Mutating a minibinder against Ribonuclease Z

The target was Ribonuclease Z from Oscillospiraceae.

Target sequence: MNLIVVLDDRNGMLFNHRRQSRDRVLTDRILEISGGKLTVDSYTAELFDKTSADLQICANPLLTAKQGDWCFLETLSPAPVVQKIEKLVVYRWNRIYPSDLKFDLDLSVMKQISTTDFAGFSHEKITEEVYLP

Starting binder sequence: QLSRREILRNFERETPRIPPGYFEQLRYQLASNDDEEDEEGGDGGKPFTLADFIKFIKHLQKEFGKLPKKFLEQLKAA

In silico complex, binder last:
């Protein structure tokens, strides 16, 4: 699967069952790179206009996503299925938010193949990093 | 007298050691209880309860130390 995550400066993903932030420019970018097809849970699905996206909504996107699928993950650690990752796209808020779930994959053992900054709607700078295992 | 938003704005101004993102996320979570106004909207779907707020405050105090007593009293009253 191709995995998308969004992290704060301390690799935080989530706080008290809620996403750290949202940004419509980022949401649009995620649809662009995934070709408009995403595997997500019901919480994450609410970020997207269902007329603009082809969503596979499931309880655990990490288990449902198949080879070549794009998975956008906000609520779980991907560590149990690290072997399943074909491409990792990390977005960074460039902010420090509260968190009680951290992204815990070791990026130093992956090959970073690109980094790009862009302006969000409510975030001055969002950073896109692309990794290959 | 003061709205919850005004209390939070004053607190943010008085505590520059707390990263702005903490207040940003708290306002984002509070917007989940309002159905209006916010350009980004709130988190959607889930009410932000008193228990959620208490958990947020405990998290702040664990990380940055005790908050001003005045702030806590104003929030309880609001």
């Amino acid at each position: 699967m191709n995995l998308i995550v969004v992290l704060d400066d301390r690799n935080g993903m989530l706080f008290n069952h809620r996403r750290q932030s949202r940004d419509r420019v980022l949401t649009d970018r995620i649809l662009e790179i995934s070709g408009g097809k995403l595997t997500v849970d019901s919480y994450t699905a609410e970020l997207f206009d269902k007329t603009s996206a082809d969503l596979q909504i499931c309880a655990n996107p990490l288990l449902t996503a198949k080879q070549g699928d794009w998975c956008f993950l906000e609520t779980l650690s991907p560590a149990p299925v690290v072997q399943k990752i074909e491409k990792l796209v990390v977005y960074r808020w460039n902010r420090i938010y509260p968190s009680d779930l951290k992204f815990d994959l070791d990026l130093s053992v992956m090959k970073q193949i690109s980094t790009t900054d862009f302006a969000g709607f409510s975030h001055e700078k969002i950073t896109e990093e692309v990794y290959l295992p | 007298q003061l709205s919850r938003r005004e209390i939070l704005r004053n607190f943010e101004r008085e505590t520059p050691r707390i990263p702005p993102g903490y207040f940003e996320q708290l306002r984002y979570q509070l917007a989940s209880n309002d159905d209006e106004e916010d350009e980004e909207g709130g988190d959607g779907g889930k009410p932000f309860t008193l228990a959620d707020f208490i958990k947020f405050i405990k998290h702040l105090q664990k990380e940055f130390g005790k908050l001003p007593k005045k702030f806590l009293e104003q929030l309880k009253a609001a």

All structures and outcomes were computed rather than measured, with each effect judged by comparing predicted interfaces.

The first design made p.Asn10Arg in the binder's first helix, where Asn10 had no lasting contact with the target. Incorporating it was predicted to leave affinity about the same. The arginine found no partner either, so the starting binder remained the reference, the best design so far and the base for the next mutation.

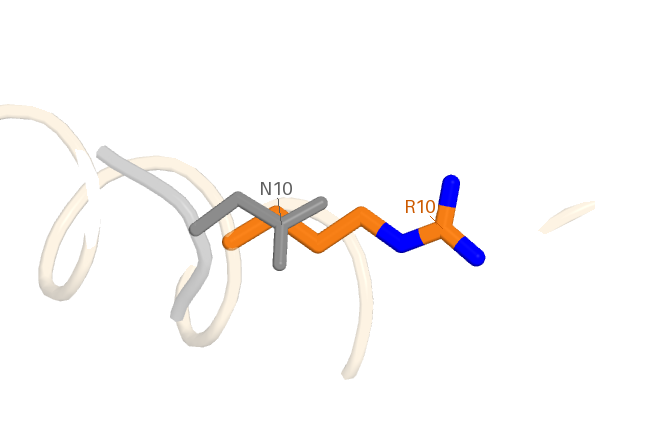
Binder p.Asn10Arg, with the old side chain gray and the new one orange; target residues, otherwise blue, are too distant to appear. Here and below, any dashes link polar atoms that lie close in one sampled model; the discussion ignores those that don't recur across predictions.

The second design combined p.Gln25Arg + p.His59Tyr. Gln25, in helix 2, lay against target Phe15, Gln20 and Pro98, and His59, in helix 3, also touched Phe15. Computationally, this binder bound less favorably than the reference and was dropped. It could not be placed reliably on the target, so there were no new contacts to inspect. Either mutation may have disturbed the packing around target Phe15.

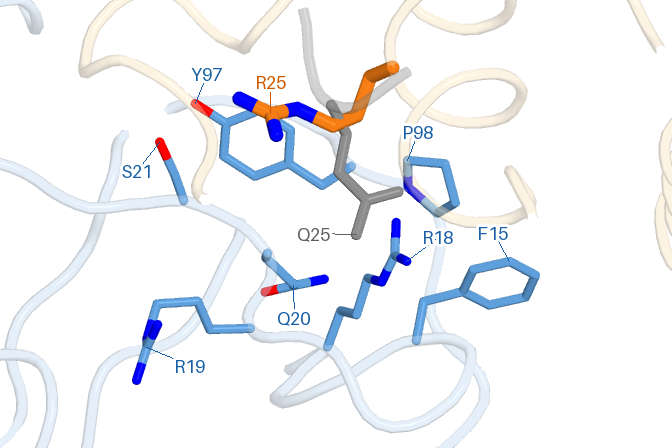
Binder p.Gln25Arg near target Phe15, Arg18, Arg19, Gln20 and Pro98.

Next came p.Phe64Tyr, at a helix 3 residue with no persistent target contact. The predicted binding call was an improvement, and this design became the reference. Tyr64 formed a hydrogen bond to target Arg10, while binder Glu40 lost its packing against target Ser122. Tyrosine differs from phenylalanine by just a hydroxyl, which probably let the ring reach a polar partner at little cost in shape.

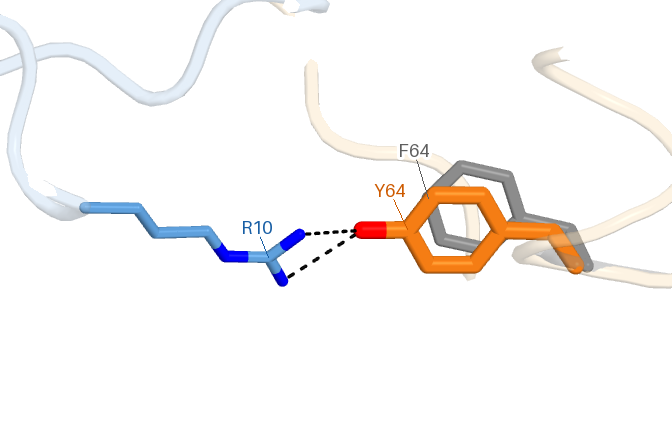
Binder p.Phe64Tyr beside target Arg10.

The fourth design paired p.Tyr22Met + p.Asp52Pro. Tyr22, in helix 2, rested on target Tyr97 and Pro98. Asp52, in helix 3, made a hydrogen bond to target Asn16 and a salt bridge to Arg18. Relative to the reference, the pair greatly weakened the modelled association and was discarded. No dependable bound arrangement emerged. Proline removes the charge and tends to break helices, making it a plausible cause, although it was not tested alone.

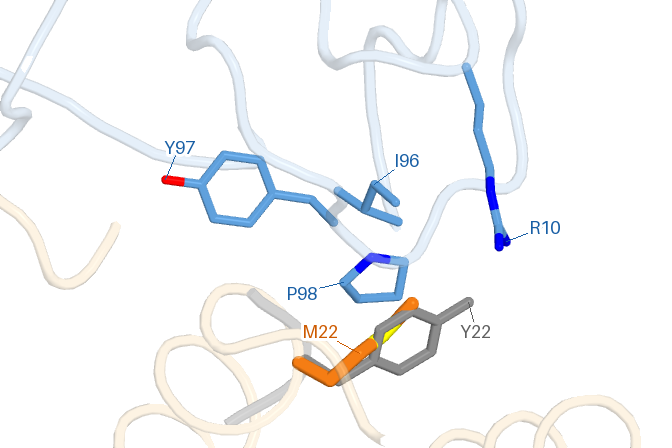
Binder p.Tyr22Met with target Arg10, Ile96, Tyr97 and Pro98.

The fifth design carried p.Gln25Phe + p.Gly44Lys + p.Lys69Glu. In the reference, Gln25 touched target Gln20 and Pro98, loop residue Gly44 grazed target Glu46, and Lys69 in helix 4 had no regular partner. As a result of these mutations, predicted affinity increased, and all three were kept. Phe25 packed against target Phe15 as well as Gln20 and Pro98, whereas Lys44 and Glu69 made no stable contacts. Binder Tyr28 gained a hydrogen bond to target Arg19, and binder Glu63 lost its salt bridge to target Arg10. An aromatic ring suits the nonpolar surface of Phe15 and Pro98, but its share of the gain was not isolated.

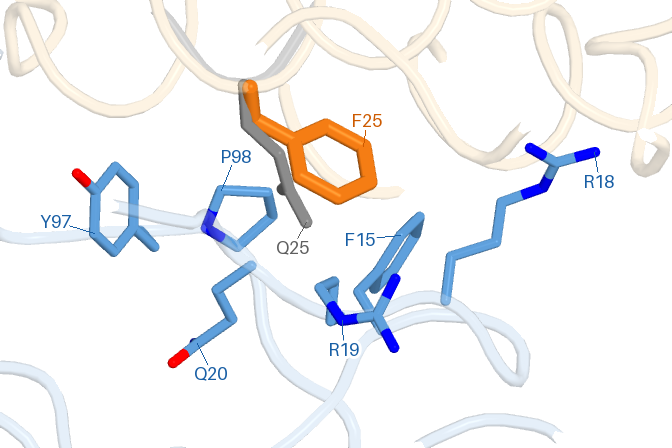
Binder p.Gln25Phe among target Phe15, Gln20, Tyr97 and Pro98.

The sixth design introduced p.Glu40Gln + p.His59Asn. Loop residue Glu40 lay against target Arg22, Arg24, Phe121 and the like-charged Asp23, and hydrogen-bonded to the Arg24 backbone. His59 touched target Phe15 and Pro98. Incorporating the pair made little difference to expected affinity, so the reference stood. Gln40 only brushed target Arg22 and Ser122, and Asn59 retained just Phe15. Meanwhile, target Arg10 gained a hydrogen bond from binder Tyr22 and a salt bridge from binder Glu63. These gains and reduced charge repulsion may have offset the lost packing.

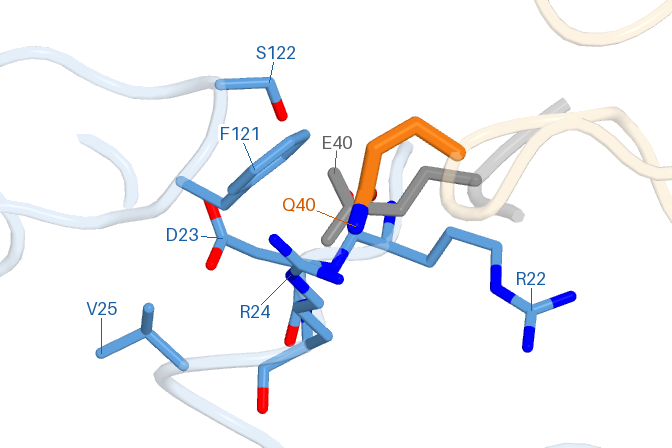
Binder p.Glu40Gln near target Arg22, Asp23, Arg24, Phe121 and Ser122.

Then came p.Pro19Leu + p.Gly21Asp + p.Phe48Arg. Loop residues Pro19 and Phe48 leaned on target Ile96 and Arg18, respectively, while Gly21 in helix 2 skimmed target Ile96, Tyr97 and Pro98. Computationally, this binder bound far less favorably than the reference and was set aside. Its position on the target was too uncertain to read contacts from. Losing proline's rigidity, crowding the glycine site or placing a positive charge beside target Arg18 could each have contributed.

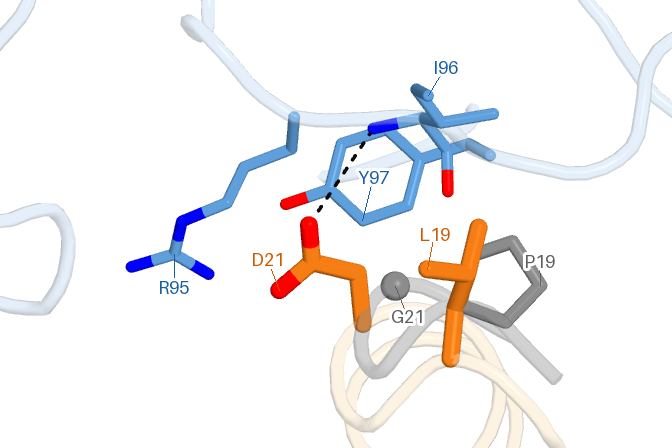
Binder p.Pro19Leu + p.Gly21Asp beside target Arg95, Ile96 and Tyr97.

The eighth design made p.Phe11Ile + p.Glu39Gln. Phe11, in helix 1, had no sustained target contact, and loop residue Glu39 only grazed target Arg22, Arg24 and Phe121. The computed binding call was better than for the reference, and both mutations were carried forward. Neither new residue engaged the target consistently, so the contacts did not explain the gain.

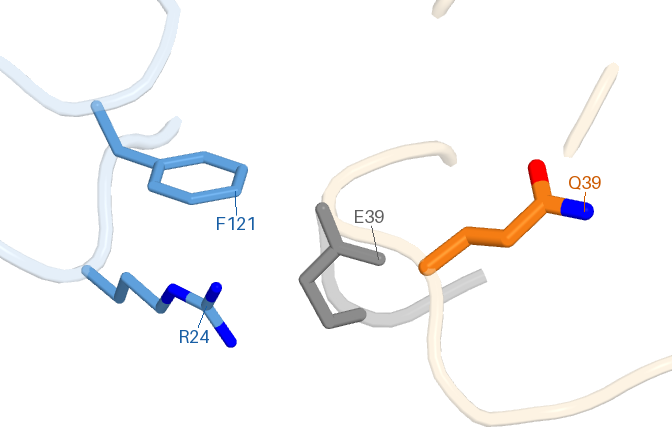
Binder p.Glu39Gln with target Arg24 and Phe121.

The ninth design combined p.Pro19Thr + p.Phe25Arg + p.Tyr64Phe. Pro19 touched target Ile96, Phe25 sat against target Phe15, Gln20 and Pro98, and Tyr64 hydrogen-bonded to target Arg10. Relative to the reference, these mutations sharply weakened the predicted association, and none was kept.

The binder shifted on the target. Thr19 touched target Arg95 and Ile96 and hydrogen-bonded to the latter's backbone. Arg25 left target Phe15 and Pro98, bonding to the backbones of Arg19 and Gln20 and lying along Gln20, Ser21 and Tyr97. Phe64 merely rested against target Arg10. Despite some new contacts elsewhere, binder Glu24 lost its bonds to target Arg95 and Tyr97, and binder Tyr28 lost its bond to target Arg19. Both designs containing Arg25 fared poorly, suggesting that a cation did not suit this partly nonpolar, arginine-flanked site, though both carried other mutations.

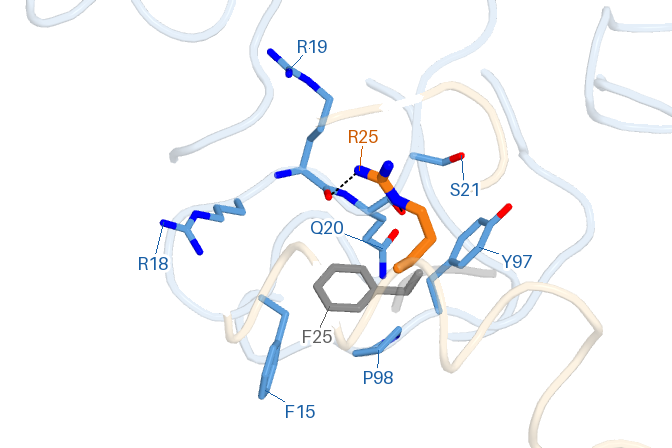
Binder p.Phe25Arg among target Phe15, Arg19, Gln20, Ser21, Tyr97 and Pro98.

The tenth design carried p.Tyr28Phe + p.Glu73Lys. Tyr28, in helix 2, lay against target Arg19 and Arg22 and hydrogen-bonded to the former, while Glu73 in helix 4 had no regular partner. With these mutations, predicted affinity held, and the reference stayed. Phe28 gave up the hydrogen bond but packed along target Arg19, Gln20, Ser21 and Arg22, perhaps an even trade. Lys73 found no lasting contact.

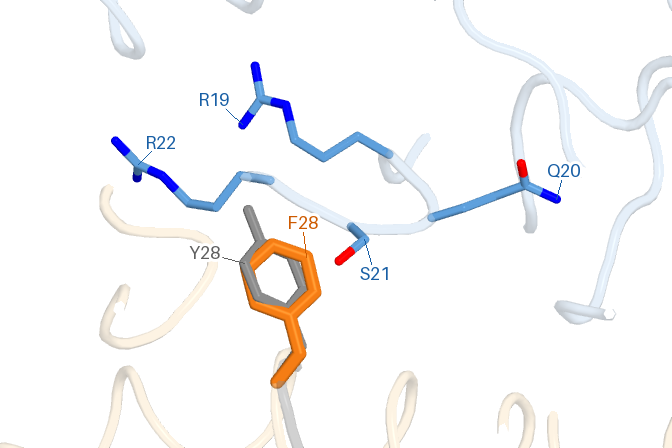
Binder p.Tyr28Phe alongside target Arg19, Gln20, Ser21 and Arg22.

The eleventh design repeated p.Asn10Arg on the current reference, where Asn10 still lacked a target partner. Incorporating it again left computed affinity essentially unaltered, and it was not kept. Binder Arg10 made no stable contact, consistent with a position outside the interface.

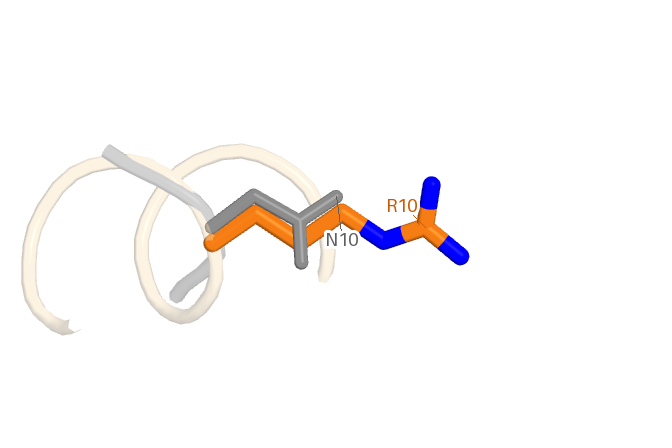
Binder p.Asn10Arg, with no target residue near enough to show.

The twelfth design paired p.Tyr22Glu + p.Lys55Tyr. Tyr22 rested on target Tyr97 and Pro98, and Lys55, in helix 3, touched and hydrogen-bonded to target Asn16. Computationally, this binder bound comparably to the reference and did not replace it. Glu22 formed a salt bridge with target Arg10, made a backbone hydrogen bond with Ile96 and touched Pro98. Tyr55 lay against target Phe15 and Asn16 and hydrogen-bonded to Asp100. Among other changes, binder Glu63 regained its bridge to target Arg10, but binder Glu24 and Tyr28 lost hydrogen bonds to target Tyr97 and Arg19. The gains and losses apparently cancelled.

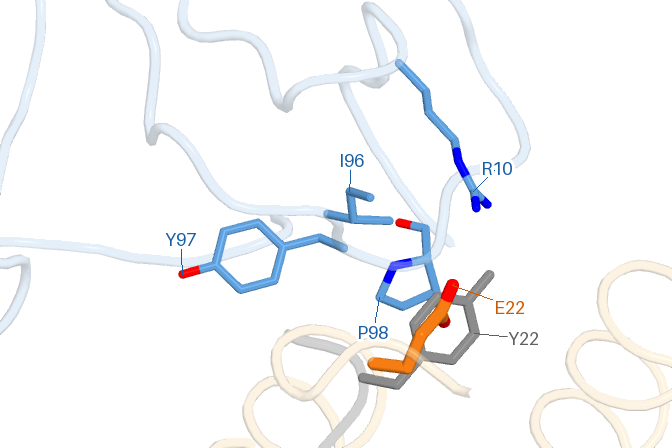
Binder p.Tyr22Glu near target Arg10, Ile96, Tyr97 and Pro98.

Next, p.Tyr22Leu alone replaced the ring that lay on target Tyr97 and Pro98. Relative to the reference, it did not appreciably alter the modelled association, and tyrosine stayed. Leu22 packed against target Ile96 and Pro98, suggesting that an aliphatic side chain could cover this patch about as well as an aromatic one.

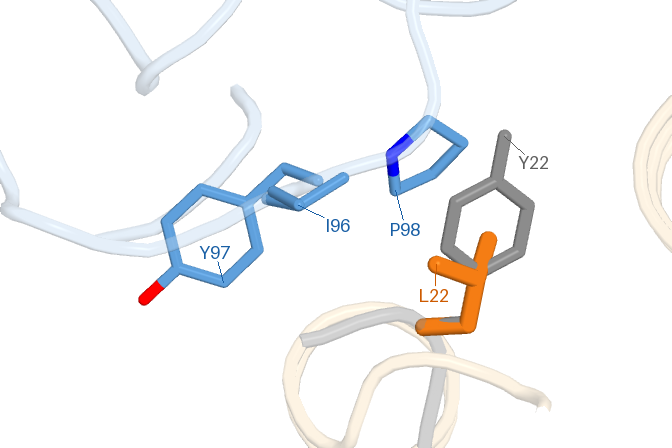
Binder p.Tyr22Leu beside target Ile96, Tyr97 and Pro98.

The fourteenth design made p.Lys55Arg, changing the lysine that touched and hydrogen-bonded to target Asn16. Predicted affinity held after this mutation, leaving the reference in place. Arg55 reproduced both interactions, so its larger charged group seemed to add nothing.

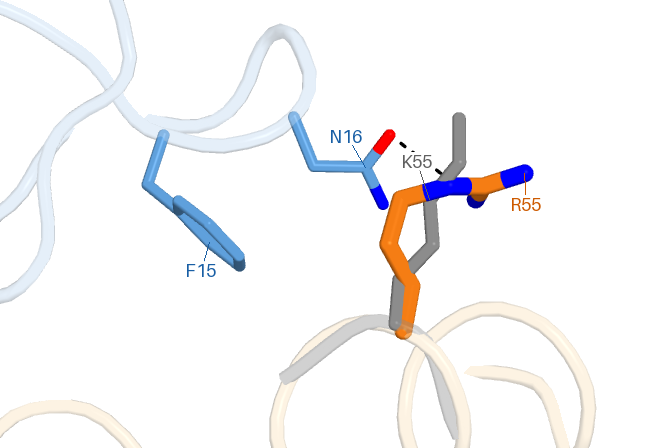
Binder p.Lys55Arg with target Phe15 and Asn16.

The fifteenth design combined p.Tyr28Ala + p.Phe56Leu. Tyr28 contacted target Arg19 and Arg22, and Phe56, in helix 3, sat against target Phe15 and Pro98. The predicted binding call was about unchanged, and neither mutation was retained. Ala28 lost hold of the target, while Leu56 kept both partners. Elsewhere, binder Glu24 and Phe25 gained packing against target Arg95 and Arg18, respectively, binder Gln29 lost contacts with target Arg18 and Arg19, and binder Glu40 traded packing on target Arg24 for Ser122. These adjustments may have absorbed the loss of the tyrosine.

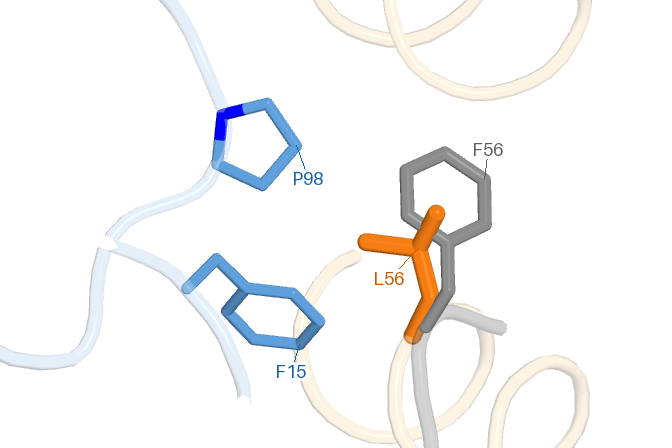
Binder p.Phe56Leu near target Phe15 and Pro98.

The sixteenth design introduced p.Leu50Lys + p.Phe56Thr, both in helix 3. Leu50 had no persistent target contact, and Phe56 touched target Phe15 and Pro98. As a result of the pair, predicted affinity increased, and this design became the reference. Lys50 had no stable partner and Thr56 kept only target Phe15, so the contacts did not account for the improvement, and neither mutation could be credited alone.

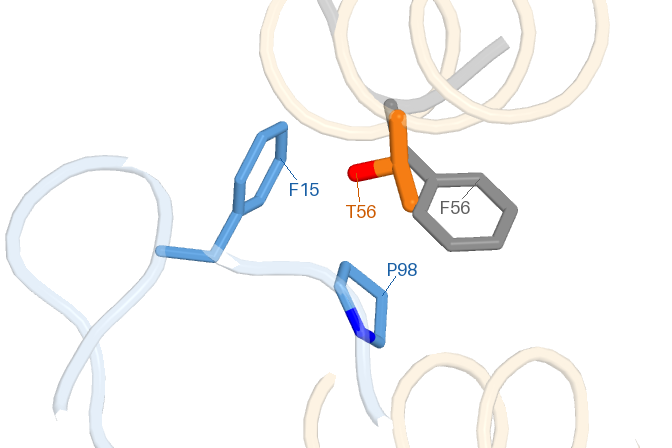
Binder p.Phe56Thr near target Phe15 and Pro98.

That design was the best overall, with a confidently modelled interface and far better predicted binding than the start. It carried p.Phe11Ile + p.Gln25Phe + p.Glu39Gln + p.Gly44Lys + p.Leu50Lys + p.Phe56Thr + p.Phe64Tyr + p.Lys69Glu.

Final binder sequence: QLSRREILRNIERETPRIPPGYFEFLRYQLASNDDEEDQEGGDKGKPFTKADFIKTIKHLQKEYGKLPEKFLEQLKAA

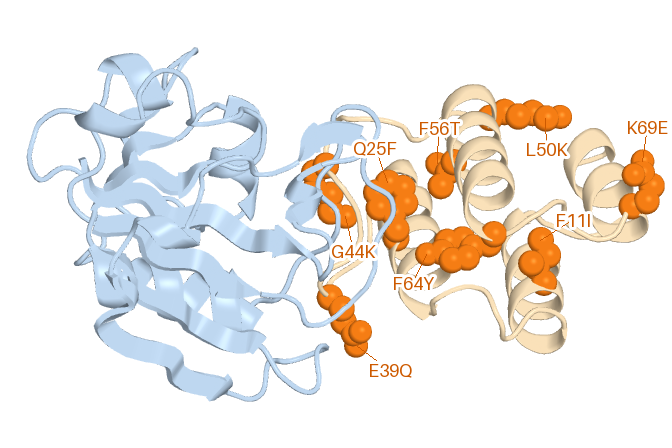
The final complex, with the target pale blue, the binder pale orange and side chains that differ from the start as orange spheres.

Taken together, the predictions favored a binder that covered the target's nonpolar Phe15 and Pro98 and offered polar partners to the surrounding arginines. Binder Phe25 supplied a hydrophobic ring for that patch, supported by Tyr22, Thr56 and His59, with Pro19 on nearby target Ile96. Binder Tyr64, hydrogen-bonded to target Arg10, was the only gain traced to a single mutation. The binder's acidic Glu24, Asp43 and Asp52 paired with target Arg95, Arg19 and Arg18, respectively, and binder Gln29, Phe48 and the backbone of Lys46 and Pro47 also engaged Arg18.

Other binder positions were more forgiving, although mostly tested in combination. Position 22 accepted leucine or glutamate, 28 phenylalanine or alanine, and 55 arginine or tyrosine, while 56 needed no aromatic ring. The predictions disfavored designs that put arginine at 25, paired a helix 3 proline at 52 with methionine at 22, or replaced Pro19, Gly21 and Phe48 together with leucine, aspartate and arginine. Each of those warnings came from grouped mutations, so the blame on any one residue remained an inference.